The target was SdhE, a bacterial FAD assembly factor. Its site was a largely helical surface combining exposed hydrophobic side chains with acidic and basic ones.

Target sequence: MANRSKLQWLCRRGSLELDIILSRYLERCYDEAPAAEQFLFEALLDLPDTELQRFFIGGQDPIDGGILKIVRTIRSLSAITS

Starting antibody Fv: VH: QVQLQESGPGLVKPSETLSLTCTVSGFSISDGKWHWVRQAPGKGLEWLGVIYPPGVADYNTPFTSRLTISVDTSKNQFSLKLSSVTAADTAVYYCARHDNEGFVHWGQGTLVTVSS VL: EIVLTQSPDFQSVTPKEKVTITCRASQSYYIPLHWYQQKPDQSPKLLIKHISYLASGIPSRFSGSGSGTDFTLTINSLEAEDAATYYCQQIFSGLWTFGQGTKLEIK

Backbone model:
Amino acid sequence: MANRSKLQWLCRRGSLELDIILSRYLERCYDEAPAAEQFLFEALLDLPDTELQRFFIGGQDPIDGGILKIVRTIRSLSAITS
Amino acid sequence: QVQLQESGPGLVKPSETLSLTCTVSGFSISDGKWHWVRQAPGKGLEWLGVIYPPGVADYNTPFTSRLTISVDTSKNQFSLKLSSVTAADTAVYYCARHDNEGFVHWGQGTLVTVSS
Amino acid sequence: EIVLTQSPDFQSVTPKEKVTITCRASQSYYIPLHWYQQKPDQSPKLLIKHISYLASGIPSRFSGSGSGTDFTLTINSLEAEDAATYYCQQIFSGLWTFGQGTKLEIK
């Protein structure tokens, strides 16, 4: 399990919508997620802001099956709160 | 513009601690990820570690026991200490900023020689 | 842990020639791959972001491609100032890894 302060900082991408999307997952899901999912979330946070915008704002699917899995999980959390 | 400048002694004796500082201008150190990368003469680039603004550092595996990276937000600086140095630690040391789209800003590098 | 292996280690090239440099990752993860150019006695310079996006100010003769474990940097019409060492780089689980480098020299 990675350091919480580091993860909180990495969720701040300079876009209000993106910051909310990522921080919500960290706050609500990360601690209870399986280790494999925690790993995928951490890998997601290493991607460029432009890729995250494509996935969460633009609705494009990542090519990688693992990243796609975590992206879909995070998207489903946003749909629940709308 | 963002500028990074390495500073510190160019000569360090074996078994001692190599200590370098990177001074950042044109950008708040609290907003970036700050890295040390080195390059032995005639060799490739070797990533040493990163420090995140909360003060959390990640180190490359061979260096976890010898390397400390720290940040001083009041001086807008981050630092490297590498203990128990040998001749194998002779290299040009670079500080750099990574913005998740690559190492976008680099210092000019400083040569540190480990010799008696 | 990811090992990035570049090929070739060294290449002597002729101006205007098309040059291809490869980078192979030891494992297939979706992770950013970047390319850097380093001229003698200079700091590295970001060349290509995330496989295929040119960094600011980089000439269009440079391009990148690849997926999975295999990535390619291409210089479509080599110019003399392109003589340099080129590095690929990835990030994985808190580790930043460089390839060993590919040195291009002009014939």
């Amino acid at each position: 399990m990675a350091n919480r302060s580091k993860l909180q900082w990495l969720c701040r991408r300079g876009s209000l919508e993106l910051d909310i999307i990522l921080s919500r997952y960290l706050e609500r899901c990360y601690d209870e997620a399986p280790a494999a999912e925690q790993f995928l979330f951490e890998a997601l946070l290493d991607l460029p802001d432009t890729e995250l915008q494509r996935f969460f704002i633009g609705g494009q699917d990542p090519i990688d099956g693992g990243i796609l899995k975590i992206v879909r999980t995070i998207r489903s959390l946003s749909a629940i709160t709308s | 513009q963002v500028q990074l400048q390495e500073s510190g002694p160019g000569l360090v004796k074996p078994s001692e601690t190599l200590s370098l500082t990177c001074t950042v201008s044109g950008f708040s150190i609290s907003d970036g990820k700050w890295h040390w990368v080195r390059q032995a003469p005639g060799k490739g680039l070797e990533w040493l570690g990163v420090i995140y603004p909360p003060g959390v550092a990640d180190y490359n595996t061979p260096f976890t026991s010898r390397l400390t990276i720290s940040v001083d937000t009041s001086k807008n600086q981050f630092s490297l200490k590498l203990s128990s140095v040998t001749a194998a630690d002779t290299a040009v040391y670079y500080c750099a900023r990574h913005d998740n789209e690559g190492f976008v800003h680099w210092g000019q590098g400083t040569l540190v020689t480990v010799s008696s | 842990e990811i090992v990035l292996t570049q090929s070739p280690d060294f290449q002597s090239v002729t101006p205007k020639e098309k040059v291809t440099i490869t980078c192979r990752a030891s494992q297939s993860y979706y992770i950013p791959l970047h390319w850097y150019q380093q001229k003698p006695d200079q700091s590295p310079k970001l060349l290509i972001k995330h496989i295929s996006y040119l960094a600011s100010g980089i000439p269009s003769r440079f391009s990148g491609s690849g997926s999975g474990t295999d990535f390619t940097l291409t210089i479509n019409s080599l110019e003399a100032e392109d003589a340099a060492t080129y590095y690929c780089q990835q990030i994985f689980s808190g580790l930043w890894t460089f390839g060993q480098g590919t040195k291009l020299e002009i014939k």

Numbering is sequential along each chain and follows no antibody scheme. All structures and effects on binding were computed, not measured. At the start, CDR-H1 and CDR-H2 gathered around target K6 and W9, CDR-H3 reached target P48 and T50, and the light chain covered a patch including target F39, L47 and I67.

Round 1 paired heavy-chain N100->S with light-chain G94->D and came out far behind in the prediction. The asparagine had lain loosely against target R13 and L45 to P48, and the glycine had grazed target D46. The variant could not be placed reliably. Repulsion between the new aspartate and D46 was plausible, but neither substitution was tested alone.

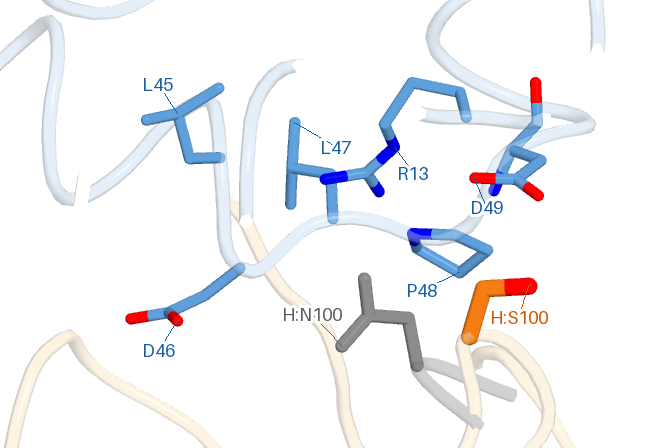
Heavy-chain N100->S overlaid on the earlier pose near target R13 and L45 to D49, with the old side chain gray, the new one orange and target residues blue. In every panel, a dashed line is a polar contact in that particular model; a bond that most other predictions lack is treated as absent in the text.

In round 2, heavy-chain G32->D and light-chain P32->N were together predicted to improve binding. Heavy-chain position 32 only brushed target W9 either way. On the light chain, proline packing against target L47 gave way to a hydrogen bond with the backbone of target D46, which an amide can donate and proline cannot. This variant became the incumbent, the design on which further substitutions were made.

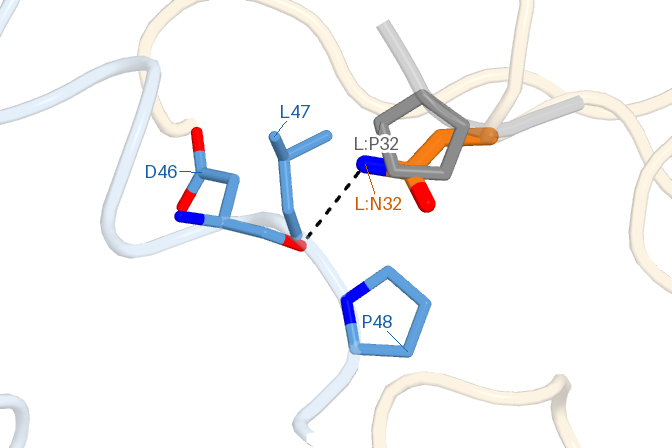
Light-chain P32->N beside target D46, L47 and P48.

With heavy-chain D31->Y in round 3, the modelled interface deteriorated sharply. Both side chains made only glancing contact with target W9, so the contacts did not explain the loss.

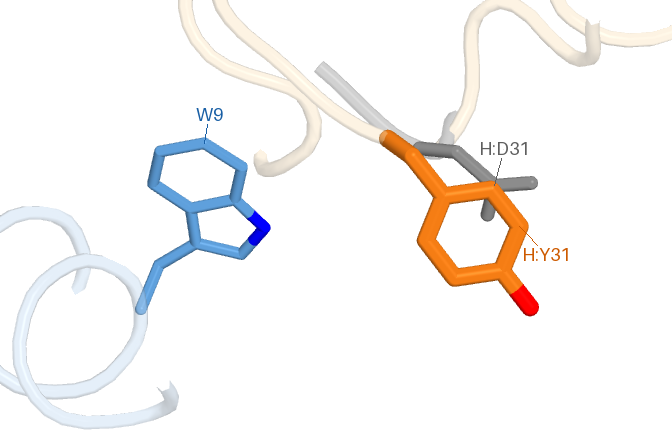
Heavy-chain D31->Y beside target W9.

Round 4 combined heavy-chain Y52->L with light-chain I91->V and was predicted to be very harmful. The tyrosine had rested against target K6, W9 and L10, and the isoleucine against target D46. No dependable pose emerged. The smaller side chains may have left these surfaces poorly covered.

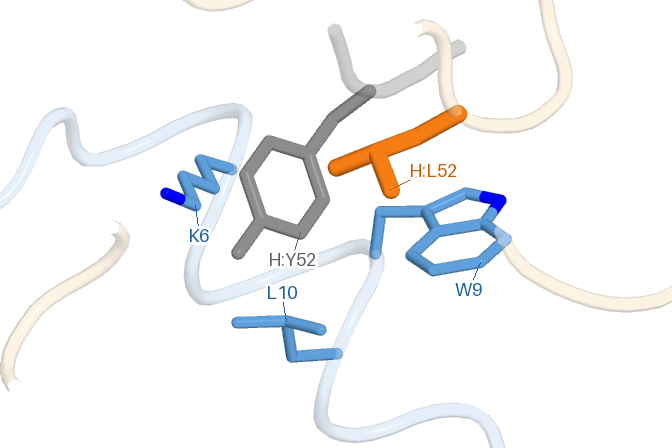
Heavy-chain Y52->L with target K6, W9 and L10.

Heavy-chain D32->R and light-chain S93->T, in round 5, were predicted to impair binding. Arginine remained as peripheral to target W9 as aspartate had been, while threonine kept the contact with target F39 and added A43. The charge reversal or the added branching may have outweighed that extra packing.

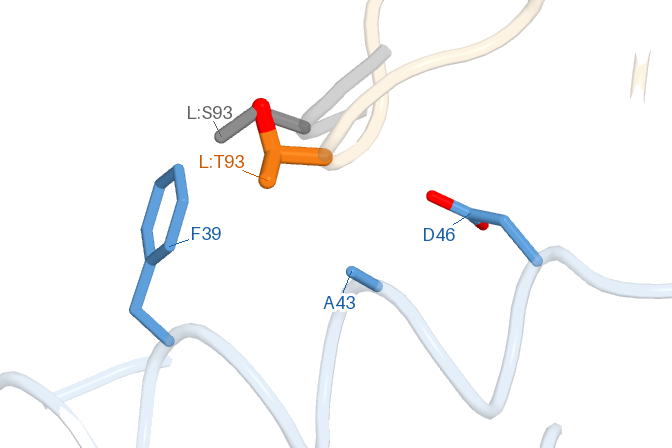
Light-chain S93->T near target F39, A43 and D46.

Round 6 tested light-chain H50->L alone, and the modelled interface improved. Both residues lay against target P48, so the gain probably reflected a better match between nonpolar leucine and the proline ring. The leucine was carried forward.

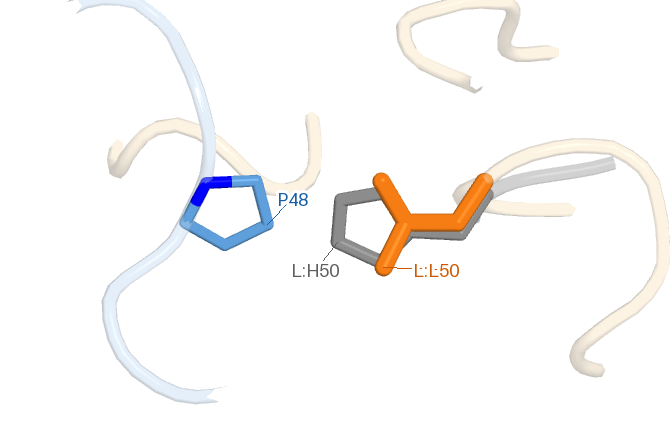
Light-chain H50->L beside target P48.

The reversion heavy-chain D32->G in round 7 was predicted to be harmless but no better, and the incumbent kept its aspartate. Glycine still only skimmed target W9. Elsewhere, the backbone of heavy-chain S30 gained a hydrogen bond to W9, and heavy-chain N100 met target D46 and bonded to the L47 backbone. The tie suggested that light-chain P32->N had supplied the gain in round 2.

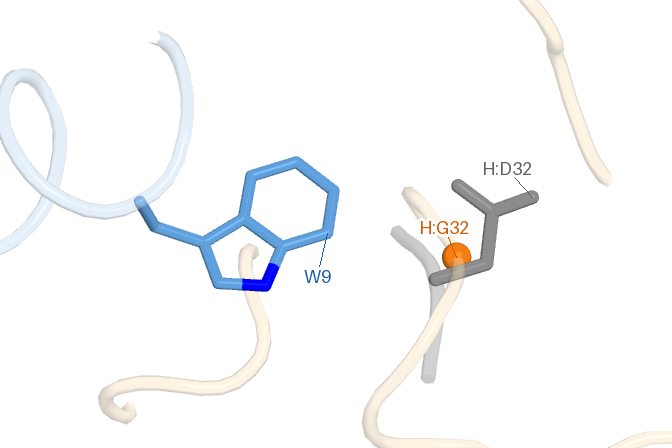
Heavy-chain D32->G beside target W9.

In round 8, light-chain L50->H with light-chain F92->Y came out behind in the prediction. The positions kept their respective partners, target P48 and F39, and light-chain Y29 picked up target A43. Giving up the leucine could account for the decline, leaving the tyrosine's own effect unclear.

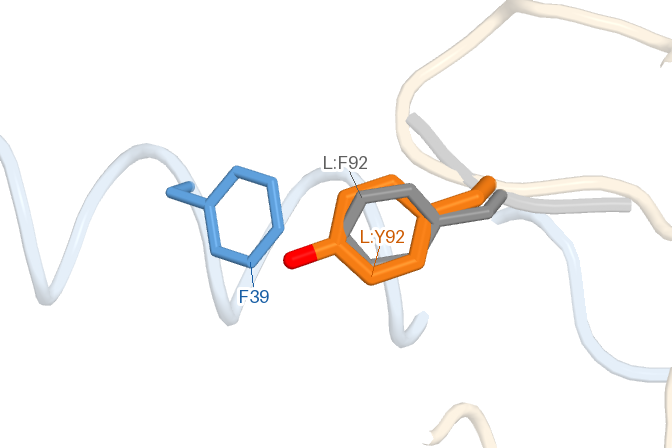
Light-chain F92->Y beside target F39.

Round 9 introduced heavy-chain K33->V, which was predicted to impair binding severely. Valine still touched target W9, but light-chain Y30 lost target D64. Lysine's long, flexible chain and positive charge may have suited the indole ring in a way that a short, branched residue could not.

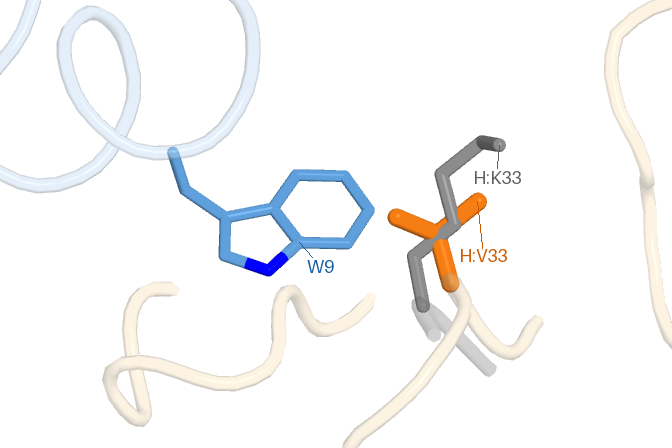
Heavy-chain K33->V beside target W9.

Light-chain F92->M, in round 10, left the prediction about level and was not kept. Methionine took over the packing against target F39, suggesting that this contact did not require an aromatic ring.

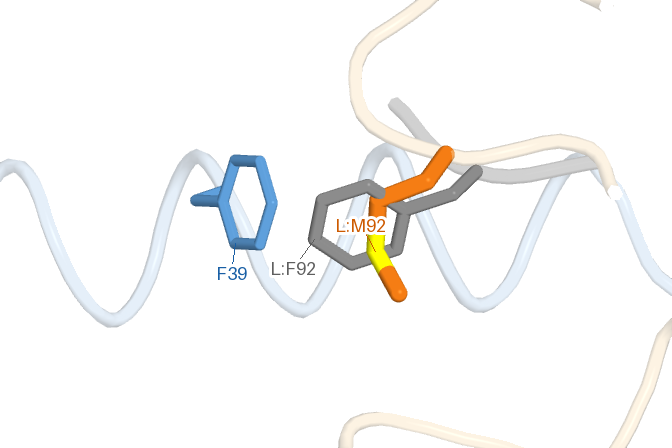
Light-chain F92->M beside target F39.

Round 11 made heavy-chain P53->Y and P54->V together, and the modelled interface deteriorated badly. Both prolines had pressed against target W9, with the second also reaching target S5. The variant had no trustworthy pose, perhaps because the rigid pair had held CDR-H2 in shape.

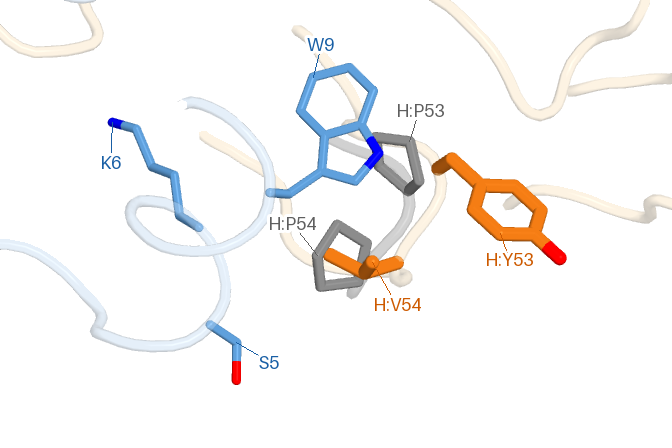
Heavy-chain P53->Y and P54->V near target S5, K6 and W9.

Heavy-chain D31->M and Y52->D followed in round 12 and were predicted to be strongly harmful. Position 31 had been marginal to target W9, whereas the tyrosine had spanned target K6, W9 and L10. The new complex could not be modelled with confidence. Loss of the ring was a likely cost, as in round 4, though position 31 had also been sensitive on its own.

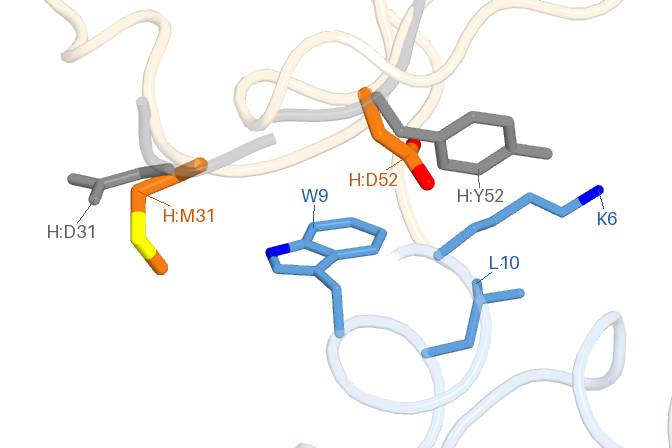
Heavy-chain Y52->D and D31->M overlaid on the earlier pose, with target K6, W9 and L10.

Round 13, heavy-chain V56->Y plus light-chain N32->I, fell behind the incumbent in the prediction. Tyrosine met target N3 and K6, as valine had. Isoleucine settled against target D46 and L47, which the asparagine only grazed in the incumbent's model, while light-chain I31 lost target E51. Closer nonpolar contact may have been a poor exchange for an amide beside an acidic residue.

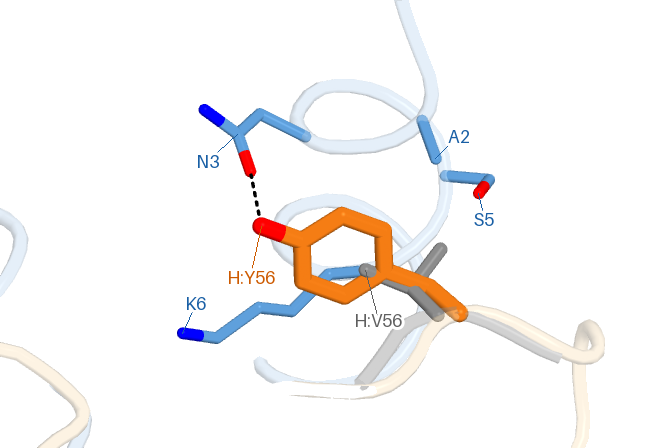
Heavy-chain V56->Y near target A2, N3, S5 and K6.

In round 14, light-chain N32->V, S93->I and G94->N were predicted to impair binding. Valine stayed loosely beside target D46 and L47. Isoleucine extended the packing from target F39 to E42 and A43, its backbone bonding to D46, and the new asparagine hydrogen-bonded to target K6. Heavy-chain N100 replaced heavy-chain E101 against target P48. As in round 13, light-chain N32 was gone and light-chain I31 lost target E51, which hinted at a shared cause.

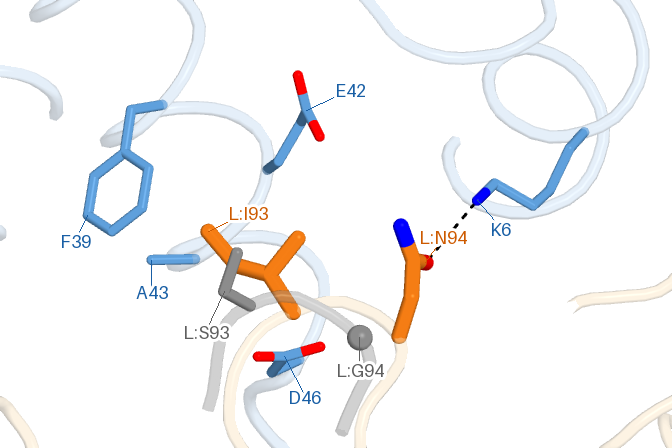
Light-chain S93->I and G94->N among target K6, F39, E42, A43 and D46.

Round 15 joined heavy-chain P53->V to light-chain F92->M and S93->W, and came out far behind in the prediction. The proline had contacted target W9 and the other two target F39, but no reliable pose showed their replacements. Since methionine alone had been tolerated, suspicion fell on the lost proline or the bulky tryptophan.

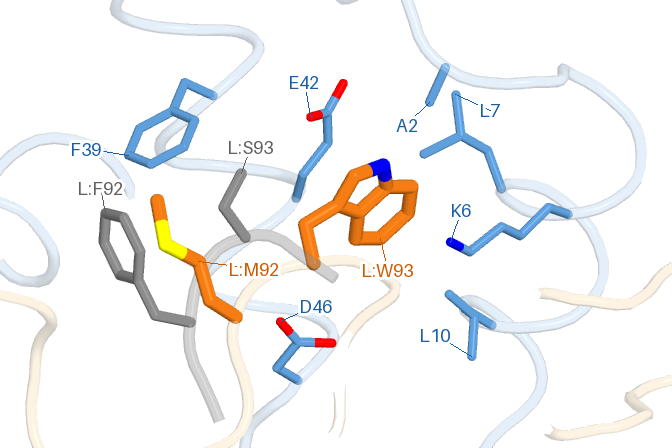
Light-chain S93->W and F92->M near target K6, L10, F39, E42 and D46.

Heavy-chain D32->G and F103->N with light-chain F92->H, in round 16, were predicted to be helpful, and all three entered the incumbent. Histidine kept target F39 and added A43, glycine stayed at the edge of target W9, and position 103 had no consistent target contact before or after. The pose shifted: heavy-chain N100 formed a backbone-to-backbone hydrogen bond with target D49, and light-chain Y30 reached target F39. In exchange, heavy-chain P54 left target S5, light-chain I31 left target E51, and heavy-chain E101 moved off target P48 and close to the like-charged D49. With D32->G neutral alone, the gain probably involved one or both of the other substitutions.

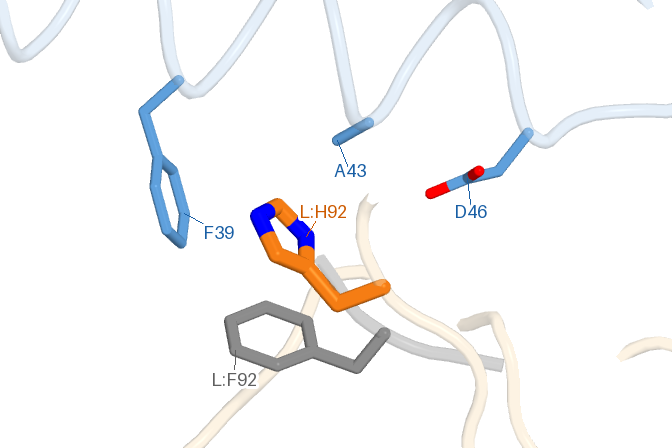
Light-chain F92->H near target F39, A43 and D46.

Round 17 brought heavy-chain P53->Y together with light-chain I31->Y and H92->R, and the modelled interface deteriorated. The heavy-chain tyrosine still met target W9, the light-chain tyrosine added a hydrogen bond to target E51, and arginine held target F39 but lost A43. Light-chain Y29 and N32 gained hydrogen bonds to target D46, while light-chain S93 lost its own to target K6 and E42. Those losses, or a loosened CDR-H2, may have outweighed the gains.

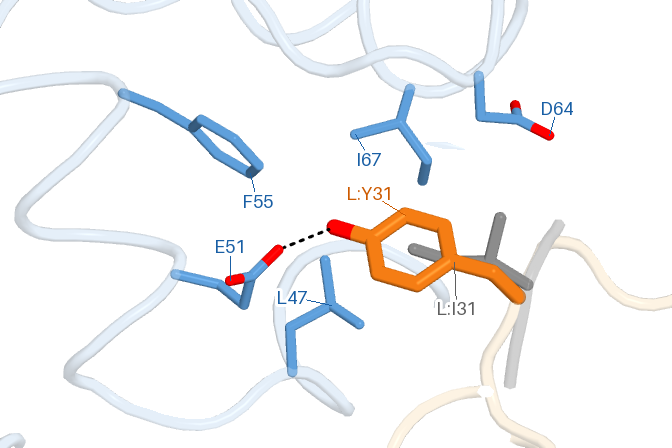
Light-chain I31->Y among target L47, E51, F55, D64 and I67.

The best design overall came from round 16. It carried heavy-chain F103->N and light-chain P32->N, H50->L and F92->H, and was predicted to bind far better than the start, with a confidently modelled interface.

Final Fv: VH: QVQLQESGPGLVKPSETLSLTCTVSGFSISDGKWHWVRQAPGKGLEWLGVIYPPGVADYNTPFTSRLTISVDTSKNQFSLKLSSVTAADTAVYYCARHDNEGNVHWGQGTLVTVSS VL: EIVLTQSPDFQSVTPKEKVTITCRASQSYYINLHWYQQKPDQSPKLLIKLISYLASGIPSRFSGSGSGTDFTLTINSLEAEDAATYYCQQIHSGLWTFGQGTKLEIK

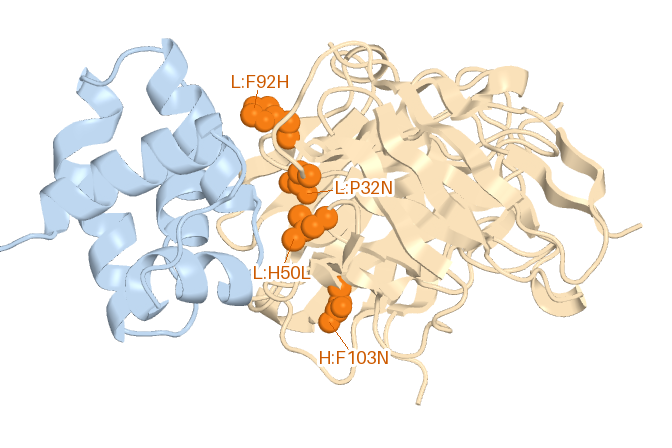
The final complex, with the target pale blue, the binder pale orange and side chains that differ from the start as orange spheres.

The predictions favored a binder that surrounded target W9 with a long lysine, an aromatic ring and rigid prolines, supplied by heavy-chain K33, Y52, P53 and P54. Beside them, heavy-chain V56 packed against target K6 and heavy-chain D58 formed a salt bridge with it. Light-chain Y29, Y30 and I31 covered the hydrophobic patch around target F39, L47 and I67, while the backbone of light-chain S93 and G94 bonded to target D46. On that chain, the preferred choices were nonpolar leucine at 50 against target P48, probably asparagine at 32, and small residues at 93 and 94. Light-chain position 92 accepted phenylalanine or methionine against target F39, with histidine favored in combination with heavy-chain N103.

The predictions argued against valine at heavy-chain 33 and tyrosine at heavy-chain 31. Less directly, from combined substitutions, they also argued against replacing heavy-chain Y52 or the CDR-H2 prolines and against enlarging light-chain S93 or G94. Extra contacts alone were a poor guide to better predicted binding.